# Ranking minibinder variants against a glycosyltransferase

The target is a glycosyltransferase family 1 protein from Bacteroidota.

Target sequence: MKILMLNYEYPPLGAGAGVISKYITDGLAALGHQMTVLTTWYEGEKETEEQENVKIIRLKCKRKNIFKSNIFEMLSFSKESKLFLTEYCRNNSFDLCFANFSLPGGDIAFFVKKNFNIPYVVISHGHDIPWFFPEQMLPYHLFTYRWIKRICTNAERLFVQSEPMKINADKFMGKYKYKNVVIPNGGDFNVFMPDHEKKSSRFRIIFSGRLVKQKDPFTFLKAIKLLYSVTDDFSVLIIGDGPLKKKMQYYVNRNNLHNKVSFSGWLPKEQLLEEHQTSSLKVAPSLEEGMSISVMESLACGQYVITTPVSENPALIQDQVNGELVEMRDYRSLALKILRFYNEKFVVGYKVPDEIREEKKNKYSWHSIVKRYEEVLLGL

Starting minibinder: DDDLDSKEEIIEDFKAYLLKFAKKGGMSKERTARIFRVFVKLYNMFDELGLDDEQVFNLMPFYEDEI

Computed backbone of the complex, before any changes:
Amino acid sequence: MKILMLNYEYPPLGAGAGVISKYITDGLAALGHQMTVLTTWYEGEKETEEQENVKIIRLKCKRKNIFKSNIFEMLSFSKESKLFLTEYCRNNSFDLCFANFSLPGGDIAFFVKKNFNIPYVVISHGHDIPWFFPEQMLPYHLFTYRWIKRICTNAERLFVQSEPMKINADKFMGKYKYKNVVIPNGGDFNVFMPDHEKKSSRFRIIFSGRLVKQKDPFTFLKAIKLLYSVTDDFSVLIIGDGPLKKKMQYYVNRNNLHNKVSFSGWLPKEQLLEEHQTSSLKVAPSLEEGMSISVMESLACGQYVITTPVSENPALIQDQVNGELVEMRDYRSLALKILRFYNEKFVVGYKVPDEIREEKKNKYSWHSIVKRYEEVLLGL
Amino acid sequence: DDDLDSKEEIIEDFKAYLLKFAKKGGMSKERTARIFRVFVKLYNMFDELGLDDEQVFNLMPFYEDEI
């Protein structure tokens, strides 16, 4: 198929949604599809790039920050994309538009369908659909709610990454909920792999991700405080950054945890891999996720994971084998599960069986996930 | 294609959304009712002007984002 991938963010620009769309693009290209990516230009990047079966076109739009955007930058991208595609689609045919976010991706894809009769699909990454309750978008919903609903109901499919997301997408789509498809995010099992020689002999606990309320880092810190009251035989590394970082550092200092808890900030991929390979336990007590890339990276490294029953985590976790589930905001239970893992598994050298990793690789590798996307797209 | 919900369906759908949003965010019943009344007034005005959904989206207030 000839597919137009629409994302106002695409690596190196942006964050998780850009990375996901690159995995999908590269995966579909590896399966023989011809991919054209339309995205935002950022200073220092080429306006056009070509690779085998992948063409990347970057439009000069309003963009102030490489990792953040606002509503006006999204509108700028939508306007410039429609102008560009008016001419481009006269000379270049596409079988499908693959739109990231209902806005701006779906807005552009709807324009292309109306003017060139090219069908489209929408992938939501969790903040573009009103029923996913993005806190900062309520004033904009006075104007966007009806338009977003029209965009999504006129798509061939709406992709979401988990069953909890589908529940809310179904409420939004109403009678069009038959268009909603759950396809989880993949993991990079070729990069994230166990390295048993790097495994630390000391009990190391990691927490990773954006330091925001949704990741619930304070439930983690309260659990660590409680753990410290019964043992000092551990260390903690917090990987990432975000608006809660200073409050977390303050909590650590006030509770005399500074000798146990370290903050690394954002780590490059190679250093992140090494931390997963050396650490004993991943803790991810998230309150909500589209599907956690960091949990998948930990499982790909053969790491034991204690996490909450959000997103697809219940399907990823095999109790007492590769991890455990803990109730949201239950820091006492979290502390007890960490201590139990230490006493019953860490001290005896427990390792998650390699067959469990291979099972997750077969189901959740980006190759496997992209095959699921291809199956849906070829069935249109 | 033109698989539009009726005006009444859109208003009820937004009401359900807003009530659930308010519960999650702890917004007062009074503030929730005011926001809903604003939505209904805007929607009725756009309908009287004959604006479609895309035209309504394009009327969204422009203002400079703050640093």
């Amino acid at each position: 198929m000839k597919i137009l991938m629409l994302n106002y963010e695409y690596p190196p620009l942006g964050a998780g949604a850009g990375v996901i769309s690159k995995y999908i693009t590269d995966g579909l290209a590896a399966l023989g599809h011809q991919m054209t990516v339309l995205t935002t230009w950022y200073e220092g990047e080429k306006e056009t790039e070509e690779q085998e079966n992948v063409k990347i076109i970057r439009l000069k739009c309003k963009r102030k920050n490489i990792f953040k955007s606002n509503i006006f930058e999204m509108l700028s991208f939508s306007k410039e994309s429609k102008l560009f595609l008016t001419e481009y689609c006269r000379n270049n045919s596409f079988d499908l538009c693959f739109a990231n976010f209902s806005l701006p991706g779906g807005d552009i894809a709807f324009f292309v369908k109306k003017n060139f009769n090219i069908p489209y699909v929408v992938i939501s990454h969790g903040h573009d659909i009103p029923w996913f309750f993005p806190e900062q978008m309520l004033p904009y919903h006075l104007f966007t709610y009806r338009w977003i609903k029209r965009i999504c109901t006129n798509a061939e499919r709406l992709f979401v990454q988990s069953e909890p997301m589908k529940i809310n997408a179904d409420k939004f789509m109403g009678k069009y909920k038959y268009k909603n498809v759950v396809i989880p995010n993949g993991g990079d099992f070729n990069v994230f792999m166990p390295d048993h020689e790097k495994k630390s002999s000391r009990f190391r606990i990691i927490f990773s991700g954006r330091l925001v309320k949704q990741k619930d880092p304070f439930t983690f810190l309260k659990a660590i405080k409680l753990l410290y009251s019964v043992t000092d035989d551990f260390s903690v590394l917090i990987i990432g950054d975000g608006p809660l970082k200073k409050k977390m550092q303050y909590y650590v200092n006030r509770n005399n945890l500074h000798n146990k808890v370290s903050f690394s900030g954002w780590l490059p991929k190679e250093q992140l891999l090494e931390e997963h390979q050396t650490s004993s336990l991943k803790v991810a007590p998230s309150l909500e996720e589209g599907m956690s890339i960091s949990v998948m990276e930990s499982l790909a490294c053969g790491q034991y994971v204690i996490t909450t029953p959000v997103s697809e985590n219940p399907a990823l976790i095999q109790d007492q084998v590769n991890g455990e589930l803990v109730e949201m905001r239950d820091y006492r239970s979290l502390a007890l599960k960490i201590l139990r893992f230490y006493n019953e598994k860490f001290v005896v050298g427990y390792k998650v069986p390699d067959e469990i990793r291979e099972e997750k690789k077969n189901k959740y590798s980006w190759h496997s996930i992209v095959k699921r996307y291809e199956e849906v797209l070829l069935g249109l | 294609d033109d698989d539009l919900d009726s005006k009444e369906e859109i208003i009820e759908d937004f009401k359900a959304y807003l009530l659930k949003f308010a519960k999650k965010g702890g917004m007062s019943k009074e503030r929730t009712a005011r926001i809903f009344r604003v939505f209904v007034k805007l929607y009725n005005m756009f309908d009287e002007l004959g604006l479609d959904d895309e035209q309504v989206f394009n009327l969204m207030p422009f203002y400079e984002d703050e640093i």

Every structure and every change in binding described here is computed, and none has been measured.

## The N-terminal loop and the helices

The first mutant combines p.Asp2Glu, in the binder's N-terminal loop, with p.Tyr43Val in helix 2, and the calculation is indifferent to it. One replacement lengthens an acidic side chain, while the other trades an aromatic ring for a small branched group. Neither design can be placed reliably on the target, so contacts offer no explanation. The starting design remains the incumbent, the best so far and the parent of the next mutant.

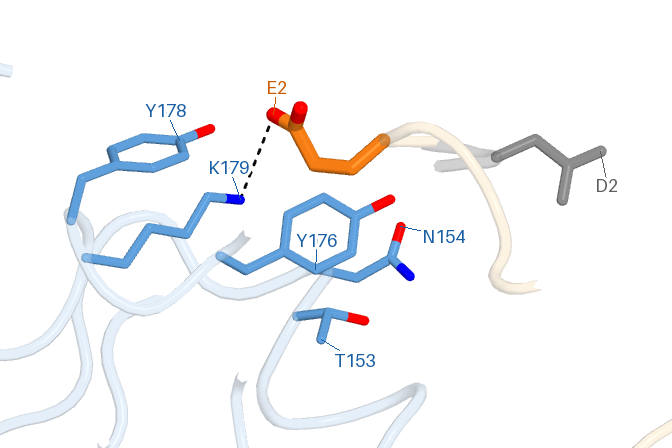
The p.Asp2Glu site near target Thr153, Asn154 and Tyr176, with the old binder laid onto the new pose, the old side chain gray, the new one orange and target residues blue. Dashes in these pictures mark polar contacts in a single prediction; some don't hold up in repeat predictions, and the text doesn't count them.

Making p.Phe14Lys and p.Lys20Met together in helix 1 is disfavored, and both are dropped. The placement is still uncertain. A charge in place of a phenyl ring could cost hydrophobic packing, but that is an inference from chemistry, and either replacement may be responsible.

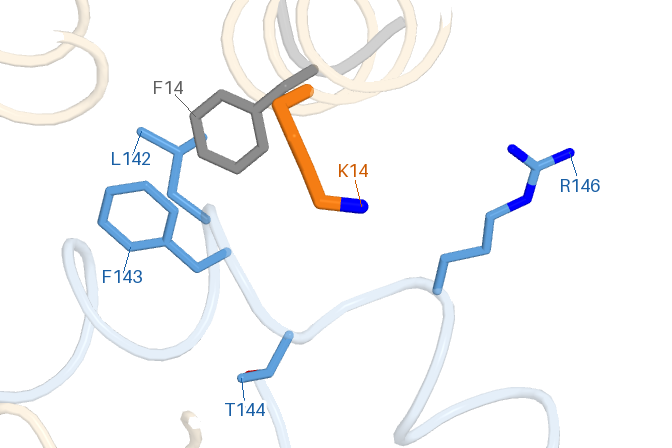
The p.Phe14Lys site near target Leu142, Phe143 and Arg146, with the old binder superposed on the new pose.

In helix 4, p.Phe62Trp leaves the ranking essentially unchanged and is not kept. The larger ring only grazes target Ile71, which suggests that it adds little buried surface. There is no dependable model of the phenylalanine's contacts for comparison.

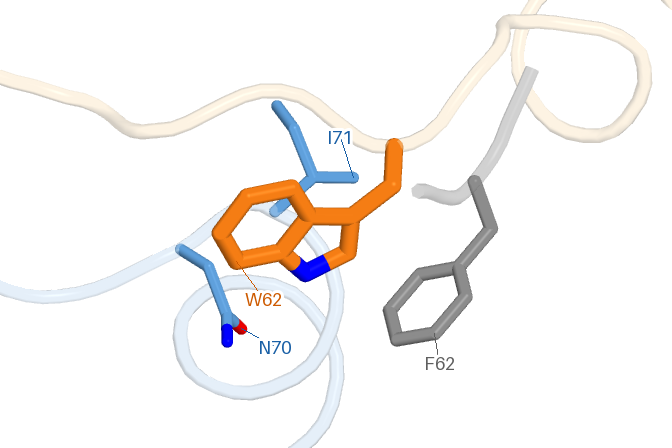
The p.Phe62Trp site with target Asn70 and Ile71, the old binder overlaid on the new pose.

Next, p.Tyr17Trp in helix 1 is paired with p.Met60Gln in a loop, and the calculation disfavors the combination. The first enlarges an aromatic side chain and the second makes a hydrophobic one polar. Without a trustworthy pose for either design, the loss cannot be traced to a contact, and the starting design stays.

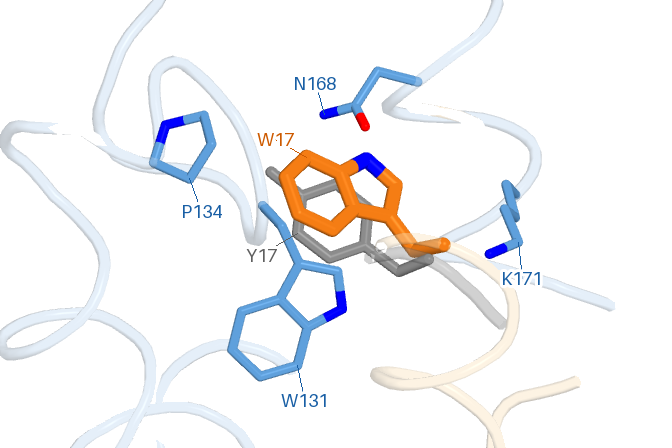
The p.Tyr17Trp site near target Trp131, Pro134 and Lys171, with the old binder laid onto the new pose.

## Helix 1 and the loop before it

The helix 1 replacements p.Phe21Ile and p.Gly25Tyr are favored as a pair. Where the parent has no reliable placement, this mutant sets Ile21 against target Pro134 and Leu138, and Tyr25 against target Glu135. Isoleucine suits those nonpolar neighbors, while tyrosine offers more surface than glycine and generally supports a helix better. The credit cannot be divided between them, and both enter the new incumbent.

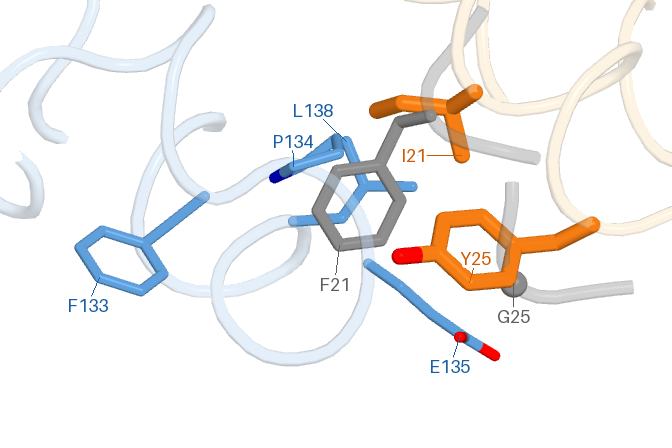
The p.Phe21Ile and p.Gly25Tyr sites with target Phe133, Pro134, Glu135 and Leu138.

In the N-terminal loop, p.Leu4Met is neutral. Binder Leu4 lies against target Lys149 and Arg150, whereas methionine retains only the arginine. Both make a backbone hydrogen bond to target Tyr176, which may be why the side chain matters little in this exchange. Leucine stays.

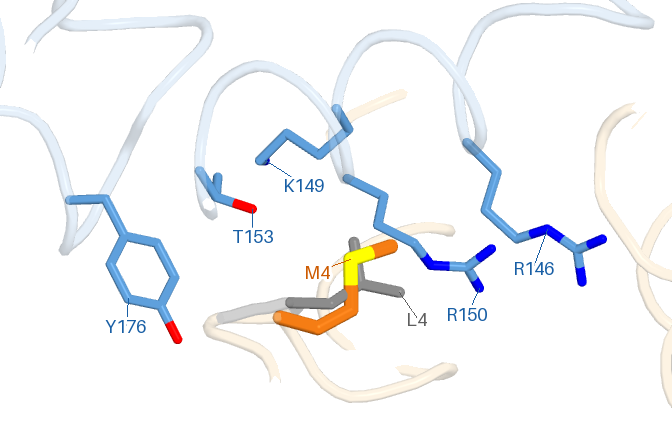
The p.Leu4Met site with target Lys149, Arg150 and Tyr176.

A charge reversal in helix 1, p.Lys20Glu, is favored and carried forward. The lysine rests on target Trp131 and hydrogen-bonds to its backbone and to target Asn168. Glutamate gives up those bonds but lies against both Trp131 and Phe133 of the target, and binder Tyr17 now reaches that phenylalanine too.

Farther away, binder Asp2 loses its salt bridges to target Lys114 and Arg150, and binder Asp3 switches a backbone hydrogen bond from target Asn154 to Tyr176. Better coverage of the aromatic patch may outweigh the losses, although such mixed changes do not settle the matter.

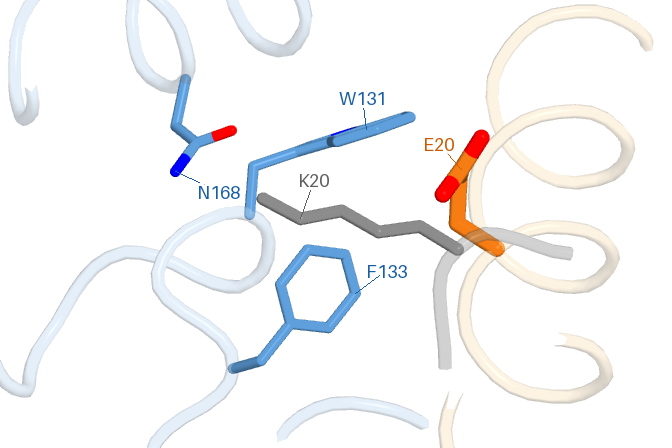
The p.Lys20Glu site with target Trp131, Phe133 and Asn168.

Tried alone on this incumbent, p.Tyr17Trp is disfavored. The tyrosine nestles among target Pro130, Trp131, Phe133 and Tyr145. Tryptophan keeps the first two, exchanges the others for target Phe172, and the binder shifts. New contacts appear, including a salt bridge from binder Lys24 to target Glu288, but binder Asp13 loses its hydrogen bond to target Tyr145 and binder Glu20 leaves target Phe133. The indole seems too bulky for the existing arrangement, and tyrosine is retained.

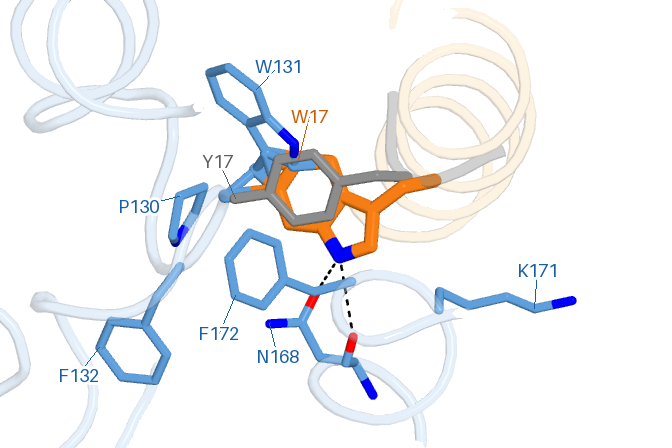
The p.Tyr17Trp site with target Pro130, Trp131 and Phe172, the old binder superposed on the new pose.

Restoring phenylalanine in helix 1 with p.Ile21Phe, alongside p.Asp52Thr in the loop before helix 3, gives a mutant the calculation favors. Binder Phe21 meets target Phe133 and Leu138 just as isoleucine does, perhaps filling the space more fully. Binder Thr52 brushes target Arg146, where the aspartate has no lasting contact.

Among other changes, binder Tyr17 gains target Leu138 and binder Asp2 recovers its salt bridge to target Lys114, while binder Ile10 leaves target Arg146. Both replacements are kept, with their separate contributions unknown.

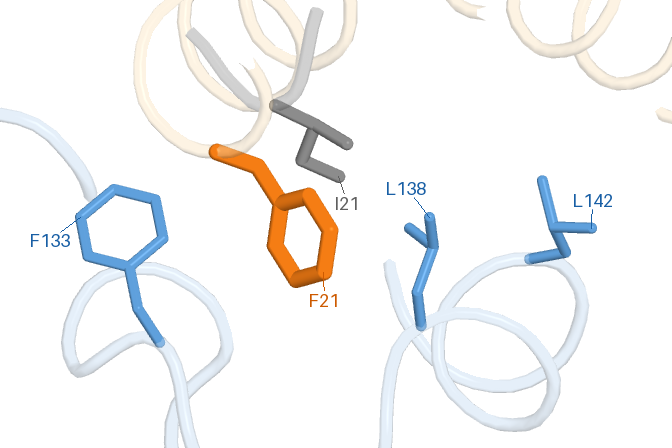
The p.Ile21Phe site with target Phe133, Leu138 and Leu142.

## Around target Arg146, Lys149 and Arg150

With p.Asp5Pro in the N-terminal loop, predicted binding stays about level. The salt bridge to target Lys149 gives way to proline packing against that lysine and target Tyr176. Binder Asp1 picks up a salt bridge to target Lys114, while binder Leu4 loses its backbone hydrogen bond to target Tyr176. Gains and losses plausibly cancel, and the incumbent stands.

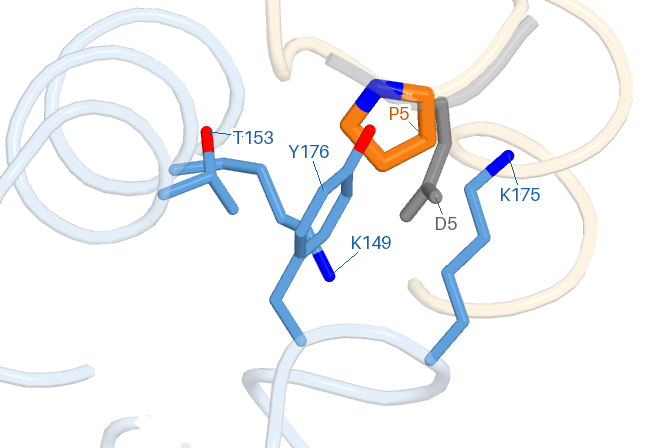
The p.Asp5Pro site with target Lys149, Lys175 and Tyr176.

The helix 3 replacement p.Asp53Tyr is neither favored nor disfavored. Aspartate forms salt bridges with target Arg146 and Arg150 and touches target Trp147, but tyrosine keeps only the tryptophan contact. The binder's N-terminal contacts also rearrange, without clearly explaining why the lost charge pairs cost so little. Aspartate is retained.

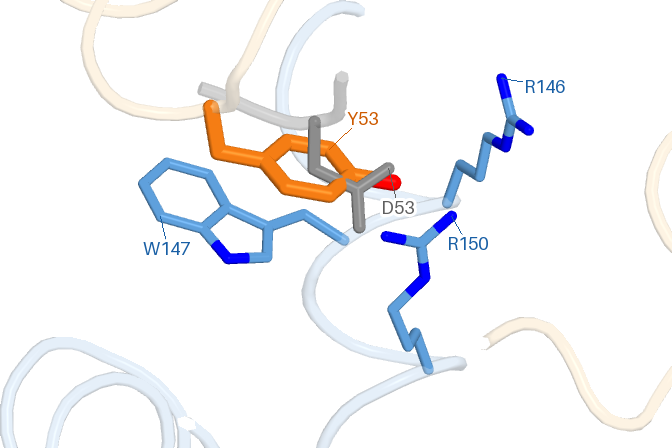
The p.Asp53Tyr site with target Arg146, Trp147 and Arg150.

In helix 2, p.Tyr43Met is favored and joins the incumbent. Both side chains lean on target Arg146, so the visible differences lie nearby. Binder Ile10 regains that arginine and binder Phe39 reaches target Tyr145, while binder Asp13 loses its hydrogen bond and packing with that tyrosine. A slimmer, flexible methionine may let its hydrophobic neighbors settle onto the target helix.

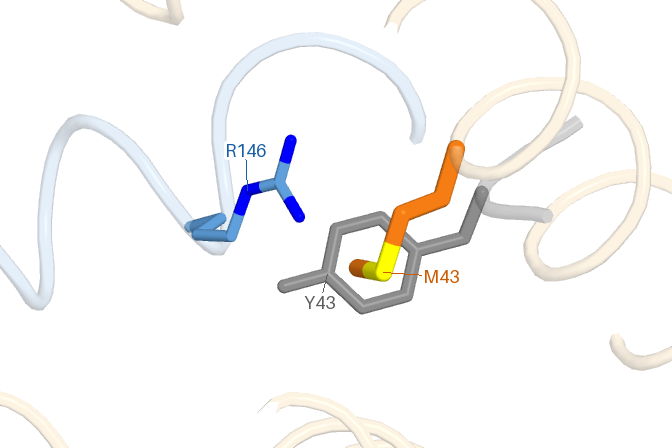
The p.Tyr43Met site with target Arg146.

## The surface around target Trp131 and Phe133

Back in helix 1, p.Tyr17Ile is strongly disfavored and is discarded. Isoleucine still touches target Trp131 and Tyr145, but trades target Pro130, Phe133 and Leu138 for Phe132, Lys171 and Phe172. Binder Ala16 and Glu20 both come away from target Trp131, and the glutamate also leaves target Phe133. New contacts from binder Asp5 and Phe14 do not compensate. Since the larger tryptophan is also disfavored, the site appears to need the shape of tyrosine more than bulk or hydrophobicity alone.

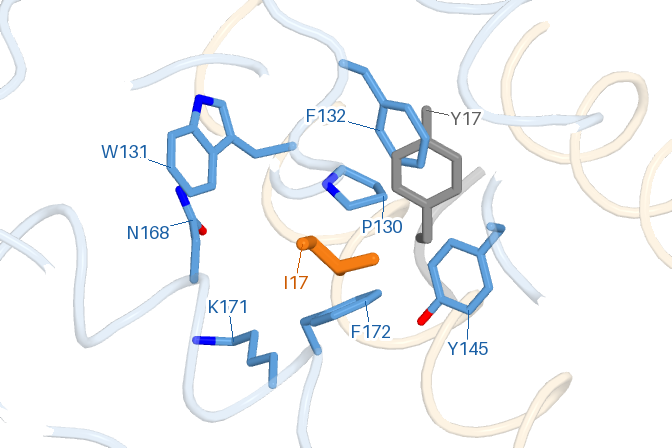
The p.Tyr17Ile site with target Trp131, Phe132, Tyr145, Lys171 and Phe172.

Combining p.Phe21Tyr and p.Tyr25Asn in the same helix makes no appreciable difference, and neither is adopted. Binder Tyr21 keeps the ring contacts with target Phe133 and Leu138 but loses target Glu135. Binder Tyr25 hydrogen-bonds to the backbone of target Phe133 and lies against that residue and Glu135, whereas asparagine makes no persistent contact. Meanwhile, binder Ile35 gains target Leu138. Either the contacts at position 25 are dispensable in this setting or the other changes offset their loss.

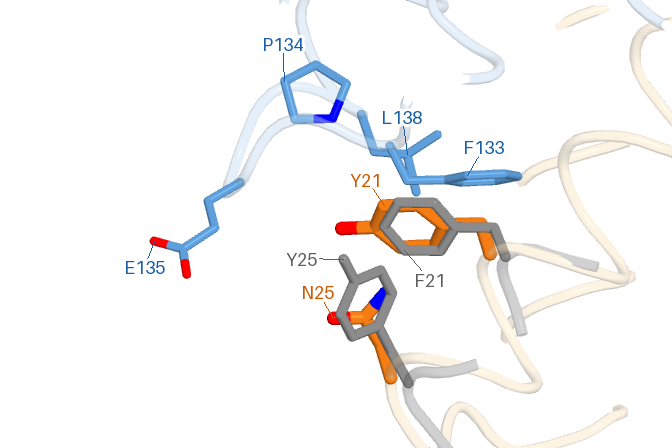
The p.Phe21Tyr and p.Tyr25Asn sites with target Phe133, Glu135 and Leu138.

## The whole interface

The top-ranked design differs from the start by p.Lys20Glu, p.Gly25Tyr, p.Tyr43Met and p.Asp52Thr. The calculation favors it over the start by a wide margin and models its interface with confidence.

Final sequence: DDDLDSKEEIIEDFKAYLLEFAKKYGMSKERTARIFRVFVKLMNMFDELGLTDEQVFNLMPFYEDEI

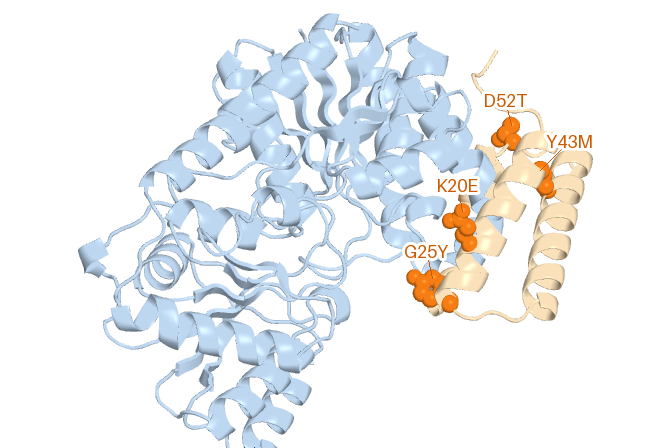
The final complex, with the target pale blue, the binder pale orange and side chains that differ from the start as orange spheres.

The predictions favor a binder that covers target Trp131, Phe133 and Leu138 with well-fitted rings from helix 1. The clearest preference is for tyrosine at binder position 17. Glutamate is preferred to lysine at 20, where the final model pairs it with target Lys171. Phenylalanine at 21 and tyrosine at 25 suit this patch, though their evidence comes only from paired replacements.

In the model, binder Phe14, Ile35, Phe39, Leu42, Phe46, Val56 and Phe57 extend the hydrophobic surface across target Leu142, Phe143, Tyr145 and Trp147, although none is tested alone. Beside them, methionine is preferred to tyrosine at binder position 43. Acidic residues in the binder's N-terminal loop and at 13, 47 and 53 complement the target's lysines and arginines, but the charge at either 5 or 53 can go with little predicted effect.

Above all, the predictions argue against exchanging binder Tyr17 for a bulkier ring such as tryptophan or, worse, a short branched side chain such as isoleucine. Lysine at binder position 14 together with methionine at 20 is also best avoided.